User: A tyrosine sits in a loop of this PH domain-containing protein from bony vertebrates, next to an isoleucine. How does a 94-residue minibinder meet that site?

Target: MSDNQSWNSSGSEEEPETEFGPPVERCGVLSKWTNYIHGWQDRWVVMKNNTLSYYKSEDETEYGCRGSICLSKAVITPHDFDECRFDISVNDSVWYLRAQDPDHRQQWIDAIEQHKVGSPVFTCPS

Starting binder: GLSEAQVERIVRDDEALNRSKRRLMRLIAAEVGPHPRLRREFERTLALIFRAVEEQDENGSRAEQRRFKRIYVRRFRSLARIHRELVALRRAAQ

Computed backbone of the complex, before any changes:
Amino acid sequence: MSDNQSWNSSGSEEEPETEFGPPVERCGVLSKWTNYIHGWQDRWVVMKNNTLSYYKSEDETEYGCRGSICLSKAVITPHDFDECRFDISVNDSVWYLRAQDPDHRQQWIDAIEQHKVGSPVFTCPS
Amino acid sequence: GLSEAQVERIVRDDEALNRSKRRLMRLIAAEVGPHPRLRREFERTLALIFRAVEEQDENGSRAEQRRFKRIYVRRFRSLARIHRELVALRRAAQ
Repeated sequence: MSDNQSWNSSGSEEEPETEFGPPVERCGVLSKWTNYIHGWQDRWVVMKNNTLSYYKSEDETEYGCRGSICLSKAVITPHDFDECRFDISVNDSVWYLRAQDPDHRQQWIDAIEQHKVGSPVFTCPS
Repeated sequence: GLSEAQVERIVRDDEALNRSKRRLMRLIAAEVGPHPRLRREFERTLALIFRAVEEQDENGSRAEQRRFKRIYVRRFRSLARIHRELVALRRAAQ
């Protein structure tokens, strides 16, 4: 159960290795805090067009968006004690997100920060 | 502001309480049927909780999330009382 995972994940994502160029797009599963009854729920998360959006599943990306956040003024904060958690805040709004492990958390944070650098102001519909 | 350690402890405890809260609802549901007054109180309390779930925006402001947390705490205190009464009734019947 152990030695194939590190090789199976390589190259399956669009790489954020661009120095300065088009904004990086990324999608995948993150857990998102919902409320004190349902807690953390897995969501299909999509980053493109300076926006982070989430859906109940990959199958609902056409009309099932459950929320979106404009990244141009977003603050991303890694959580000090939950190594899988990071928070995204814009104005009064906050999303609490959790990746499957600390490496995936860092991949998401790096991708979001690189996406923000590649996206000039006024690219968000808000 | 508040220390990060204090915030983390609260969030960690809330996840444990959320699991315990779901268990509490199941325990009450399993025993409340024969007790009409407690059953009505339980059903009313559940309706208020799930109405709050429908009303709450999971992407809302920190202030809105705190407002709903207070609502849930109040309603779970009611559930805890109902459960204590059911436990007492069960013990009196043994």

Reply: All structures and outcomes here are computed, and none is measured. The tyrosine is target Y36, flanked by binder N18, K69 and Y72, while binder I49, V53, Y72 and F76 surround target I37. The binder's loop between helices 3 and 4 reaches the target's strands, where binder E58 and N59 meet target K32 and Y54. Each mutant is compared with the incumbent, the best design so far.

User: What comes of the binder replacements R22→K, S61→P and F68→Y?

Reply: Predicted binding is about unchanged, so the starting design remains the incumbent. Lysine drops R22's hydrogen bonds to the backbone of target I37 and H38, proline still rests against target D92, and position 68 makes no lasting contact either way. New hydrogen bonds from binder R62 to target S89 and D92 may offset the loss.

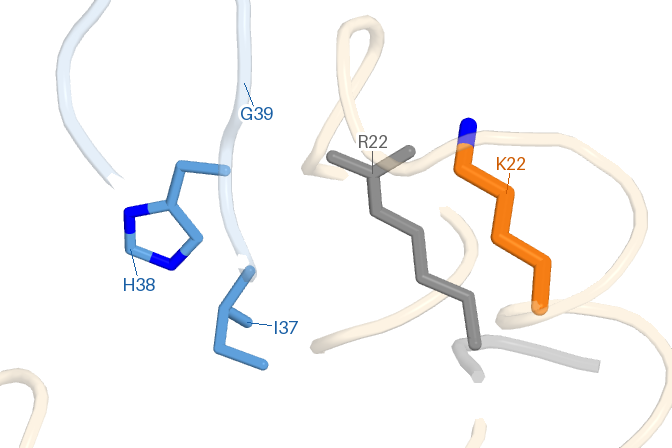
R22→K beside target I37, H38 and G39, with the old side chain gray, the new one orange and target residues blue. Each close-up shows one of several predicted models, with close polar atoms joined by dashes; the text goes by what most predictions agree on, which may be fewer bonds.

User: And E15→R, R22→W and Y72→E?

Reply: The modelled interface deteriorates sharply, and the binder has no reliable placement. E15 forms a salt bridge with target R98, which arginine could turn into repulsion. Replacing Y72 also puts a charge where a ring covers target Y36 and I37.

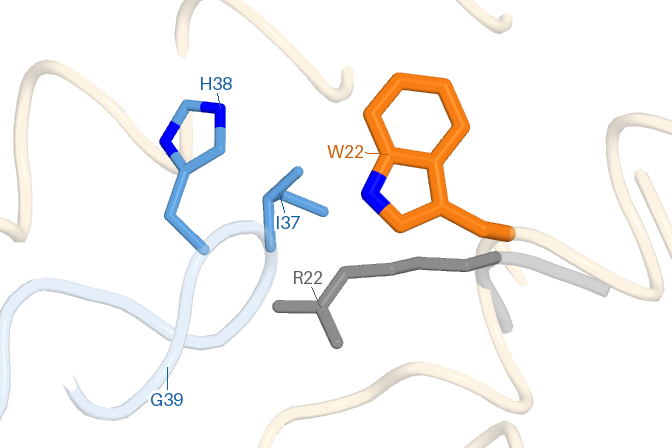
R22→W, overlaid on the incumbent's pose, near target I37, H38 and G39.

User: How do E15→D, N18→S and N59→D fare?

Reply: This mutant is expected to be a stronger binder and becomes the incumbent. In helix 2, D15 gives up the salt bridge with target R98 but hydrogen-bonds to target W40, while the small S18 touches target W33 and bonds to the backbone of target Y36. In the loop, D59 keeps asparagine's hydrogen bonds to target Y54 and W95 and now forms a salt bridge with target K32. That charge pairing plausibly helps, though the three replacements share the credit.

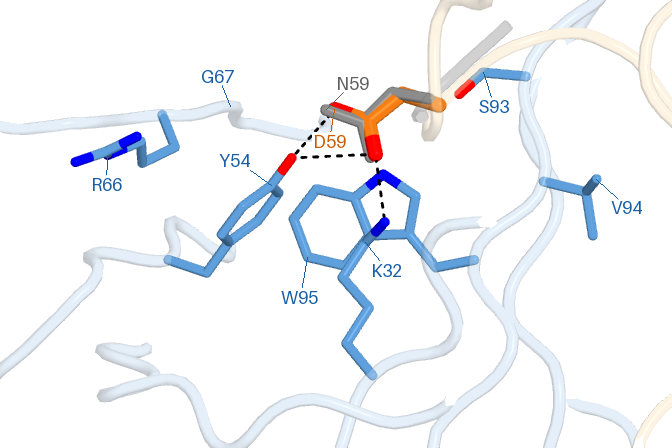
N59→D among target K32, Y54, S93, V94 and W95.

User: What about D59→W, G60→F and Y72→M?

Reply: They are predicted to impair binding severely, leaving no trustworthy pose. Tryptophan cannot supply D59's salt bridge, and phenylalanine may crowd the spot where G60 bonds backbone to backbone with target V94. Methionine also removes the ring beside target Y36.

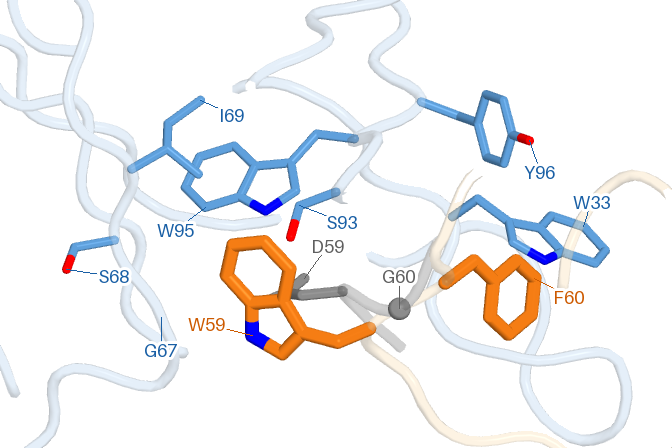
D59→W and G60→F near target W33, S93, W95 and Y96.

User: Suppose the replacements are D14→G, I49→M and S61→V.

Reply: Expected affinity falls steeply, and the model cannot place the binder with confidence. Glycine loses D14's hydrogen bond to target Y36 and may loosen helix 2. Methionine reshapes the contact with target I37. Position 61, beside target D92, accepts proline in the starting design, so valine is a less obvious suspect.

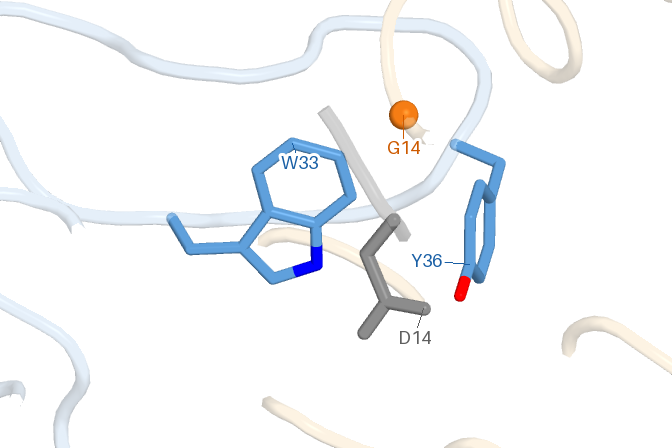
D14→G, overlaid on the incumbent's pose, near target W33 and Y36.

User: Where do V53→Q, R62→L and K69→Y lead?

Reply: To a much weaker predicted binder, with no dependable pose. Glutamine brings a polar group to the nonpolar target I37, leucine cannot keep R62's salt bridge with target D87, and tyrosine puts a rigid ring where the flexible K69 lies along target Y36. Any of these could matter.

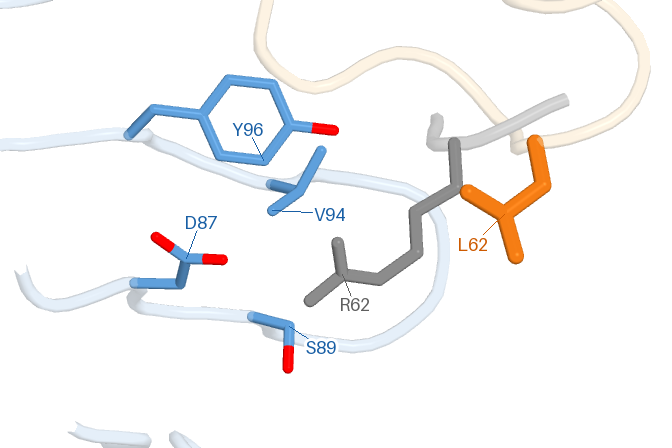
R62→L, overlaid on the incumbent's pose, near target D87, S89, V94 and Y96.

User: What happens with F50→G, Q56→K and R62→K?

Reply: The set is predicted to diminish binding greatly, and the placement becomes uncertain. The contacts explain little, since F50 only grazes target I37, Q56 only brushes target T34 and N35, and position 62 stays positive. Glycine might destabilize helix 3, or K56 might be unwelcome near the basic target residues K32 and R43.

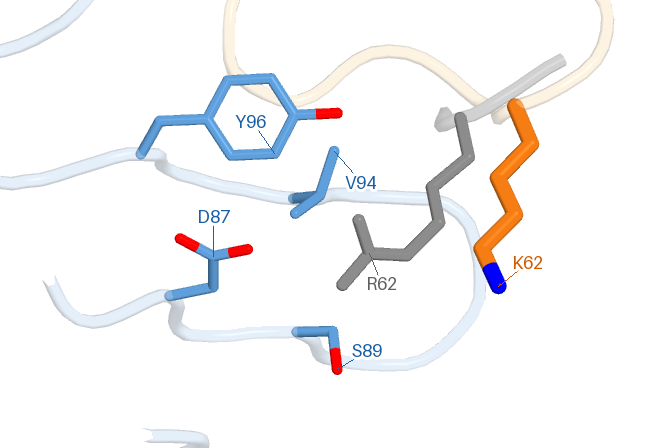
R62→K, overlaid on the incumbent's pose, near target D87, S89, V94 and Y96.

User: And R9→A, S18→D and I49→V?

Reply: These are expected to reduce affinity drastically, with no convincing pose. R9 has no steady contact to lose. Aspartate, however, puts a charge where S18 donates a hydrogen bond to the backbone of target Y36, and valine shortens the side chain reaching target I37.

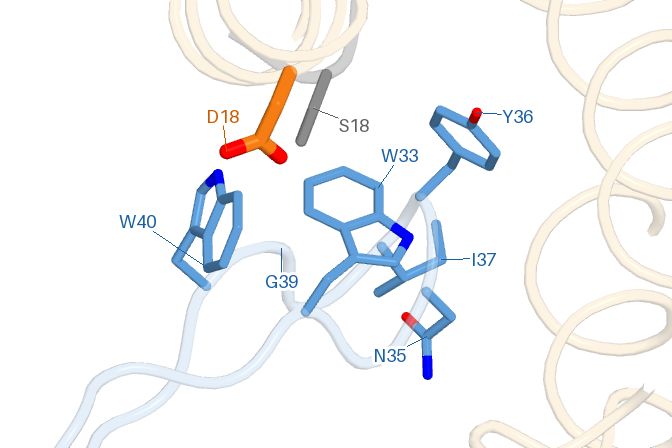
S18→D beside target W33, Y36, I37 and W40.

User: How about D14→N, G60→D and Q65→E?

Reply: Predicted binding suffers badly, and no pose is reliable. Asparagine may be a poorer hydrogen-bond partner for target Y36 than D14 is. The other replacements add acids near target V94 and Y96, on a face that already carries target D87 and D92, so repulsion is possible.

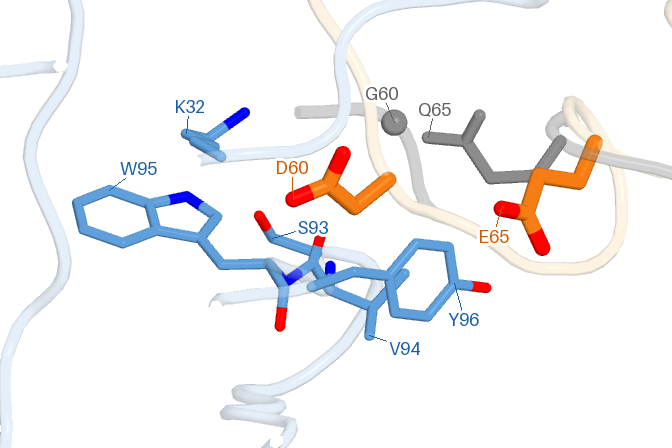
G60→D and Q65→E, overlaid on the incumbent's pose, near target S93, V94, W95 and Y96.

User: What do K21→L, A30→E and Q56→E do?

Reply: They are predicted to boost binding substantially, and this mutant takes over as incumbent. K21 has no steady target contact, whereas L21 settles against target I37, a natural pairing of nonpolar side chains. E30 makes no lasting contact, and E56 still just skims target T34 and N35. Elsewhere, binder R62 and Q65 gain hydrogen bonds to target Y96, and binder D59 gains a backbone bond to target V94. Some contacts disappear, including binder S18's with target W33. Leucine is the most visible explanation, but it is not tested alone.

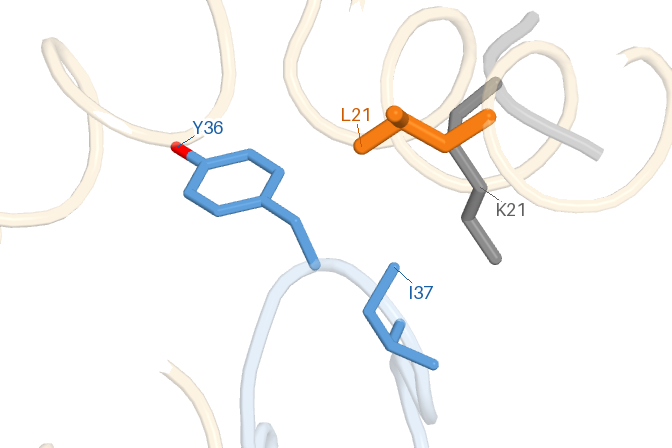
K21→L beside target Y36 and I37.

User: From there, what of D14→I, L17→R and E58→W?

Reply: The modelled interface deteriorates markedly, without a credible pose. E58 forms salt bridges with target K32 and R43 and a hydrogen bond with target Y54, a network tryptophan cannot reproduce. Target Y36 also loses its bond to binder D14 and gets a charged neighbor in place of binder L17.

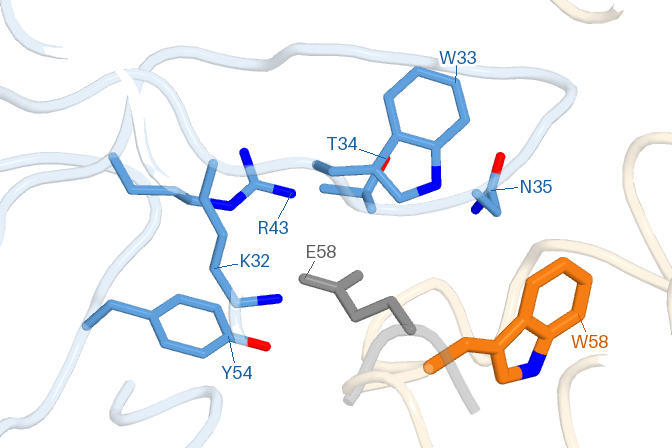
E58→W among target K32, T34, R43 and Y54.

User: And D15→P, E58→S and K69→L?

Reply: This mutant is expected to be a far weaker binder, with its position unresolved. Serine is too short and lacks the charge to bridge target K32 and R43. Proline removes the hydrogen bond to target W40 and may distort helix 2, while leucine alters the contact with target Y36.

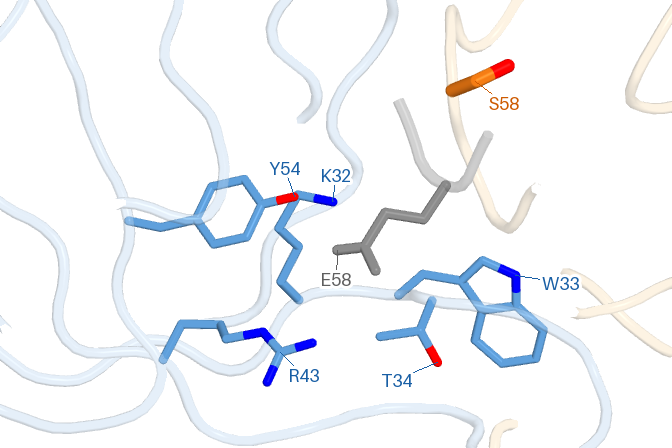
E58→S, overlaid on the incumbent's pose, near target K32, T34, R43 and Y54.

User: What is the prediction for S18→T, R62→V and Y72→K?

Reply: A large loss of predicted affinity, and no firm placement. Threonine keeps the hydroxyl, but its methyl may crowd target Y36, which also loses the ring of binder Y72. Valine cannot make R62's polar contacts with target D87 and Y96.

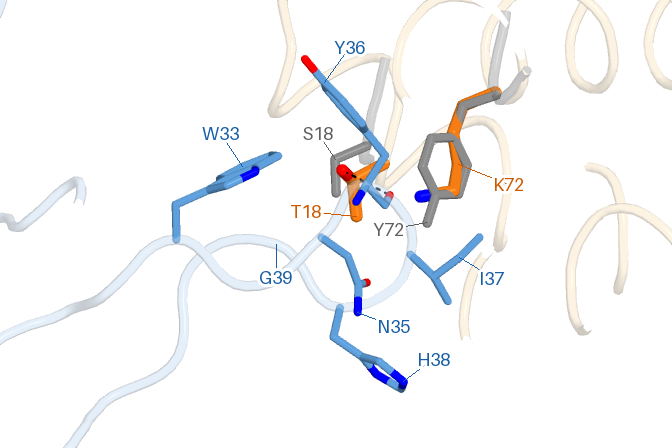
S18→T and Y72→K around target N35, Y36 and I37.

User: How does the mutant with R22→F, R62→M and Y72→M do?

Reply: It is predicted to impair binding heavily, and the model offers no confident arrangement. The replacements remove R22's hydrogen bond to the backbone of target I37, R62's salt bridge with target D87 and Y72's ring against target Y36. Since lysine at 22 loses that bond at little apparent cost, the cause may lie elsewhere.

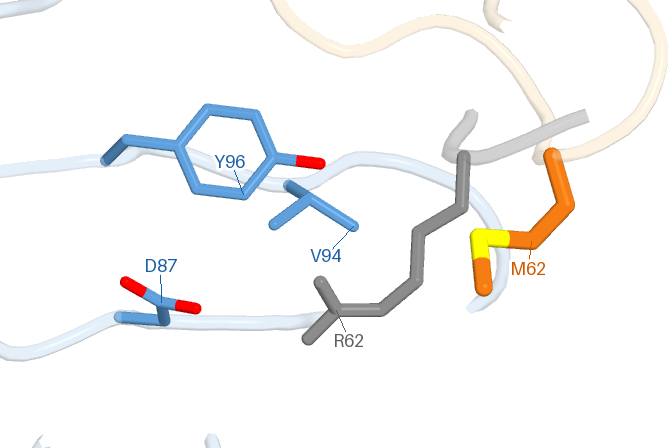
R62→M, overlaid on the incumbent's pose, near target D87, V94 and Y96.

User: What about D15→A, L21→A and Y72→R?

Reply: The trio is expected to reduce affinity sharply, leaving the pose in doubt. The alanines remove the hydrogen bond to target W40 and most of leucine's reach toward target I37, and arginine displaces the ring beside target Y36. The hold on this target loop probably weakens from several sides.

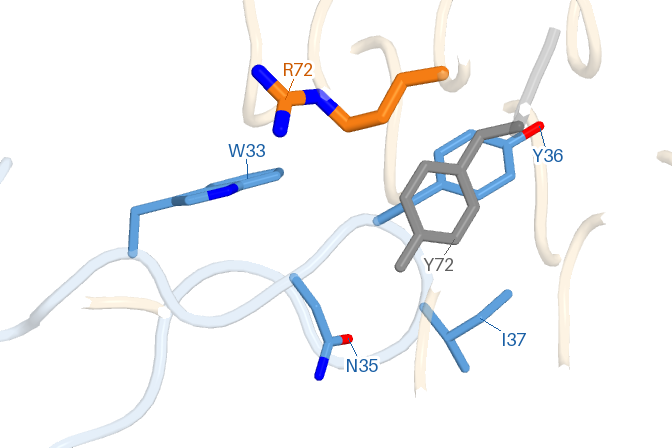
Y72→R near target W33, N35, Y36 and I37.

User: And R22→E, F50→S and R62→Q?

Reply: Expected affinity holds roughly level, and the incumbent stays. E22 and S50 make no steady target contacts. Q62 gives up the bonds to target D87 and Y96, but still lies against target V94 and bonds through its backbone to target D92. Binder Y72 regains target I37, while binder D59 and G60 lose their backbone bonds to target V94. Neither arginine nor F50 seems essential, so the lost R62 salt bridge is a doubtful explanation for the earlier setbacks.

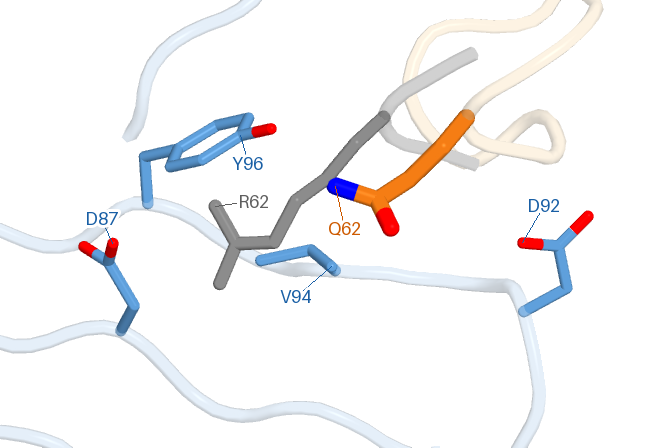
R62→Q beside target D87, D92, V94 and Y96.

User: What follows from E56→K, Q65→L and Y72→F?

Reply: Predicted binding drops greatly, with no secure pose. Leucine cannot keep Q65's hydrogen bond to target Y96, and lysine reverses a charge just before the binder's acidic E58 and D59. Phenylalanine preserves the ring that meets target Y36, so the contacts suggest no clear penalty there.

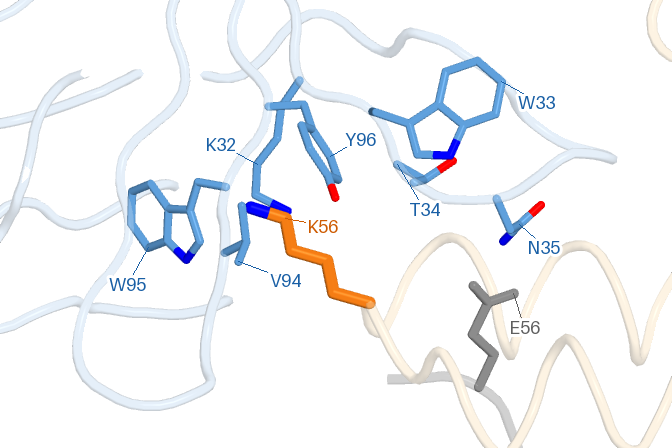
E56→K, overlaid on the incumbent's pose, near target K32, T34 and N35.

User: Which design comes out best overall?

Reply: The one carrying E15→D, N18→S, N59→D, K21→L, A30→E and Q56→E. It is expected to be a much stronger binder than the start, and its interface is modelled with confidence.

Final binder: GLSEAQVERIVRDDDALSRSLRRLMRLIAEEVGPHPRLRREFERTLALIFRAVEEEDEDGSRAEQRRFKRIYVRRFRSLARIHRELVALRRAAQ

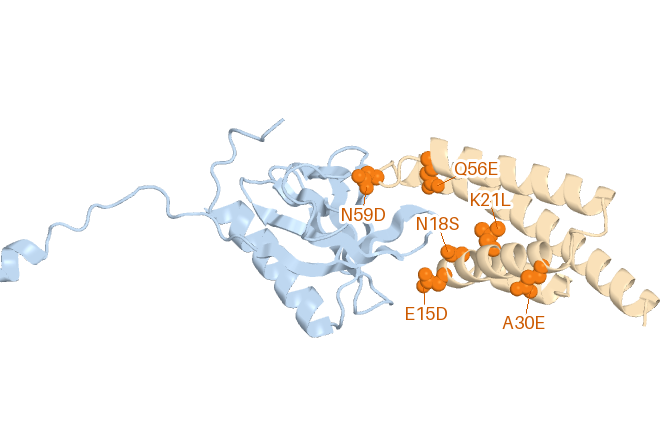
The final complex, with the target pale blue, the binder pale orange and side chains that differ from the start as orange spheres.

User: So what does this target want from a binder?

Reply: The predictions favor a grip on two patches, though every mutant combines replacements, so single-position preferences are inferences.

At the target's loop, they favor nonpolar binder residues L21, I49 and V53 around target I37. Target Y36 is best enclosed by binder L17, K69 and Y72, with hydrogen bonds from an acidic D14 and a small S18. Binder D15 adds a bond to target W40.

On the target's strands, they favor acids at binder 58 and 59, facing target K32, R43, Y54 and W95. Glycine at binder 60 suits the close backbone approach to target V94, and polar side chains at 62 and 65 can reach target Y96. Binder positions 22, 50, 61 and 62 tolerate some substitutions.

The predictions argue against removing the acids at binder 14, 15, 58 or 59, adding bulk or charge at 60, or placing lysine at 56. They also discourage replacing Y72, since every mutant that does so is predicted to bind far more weakly.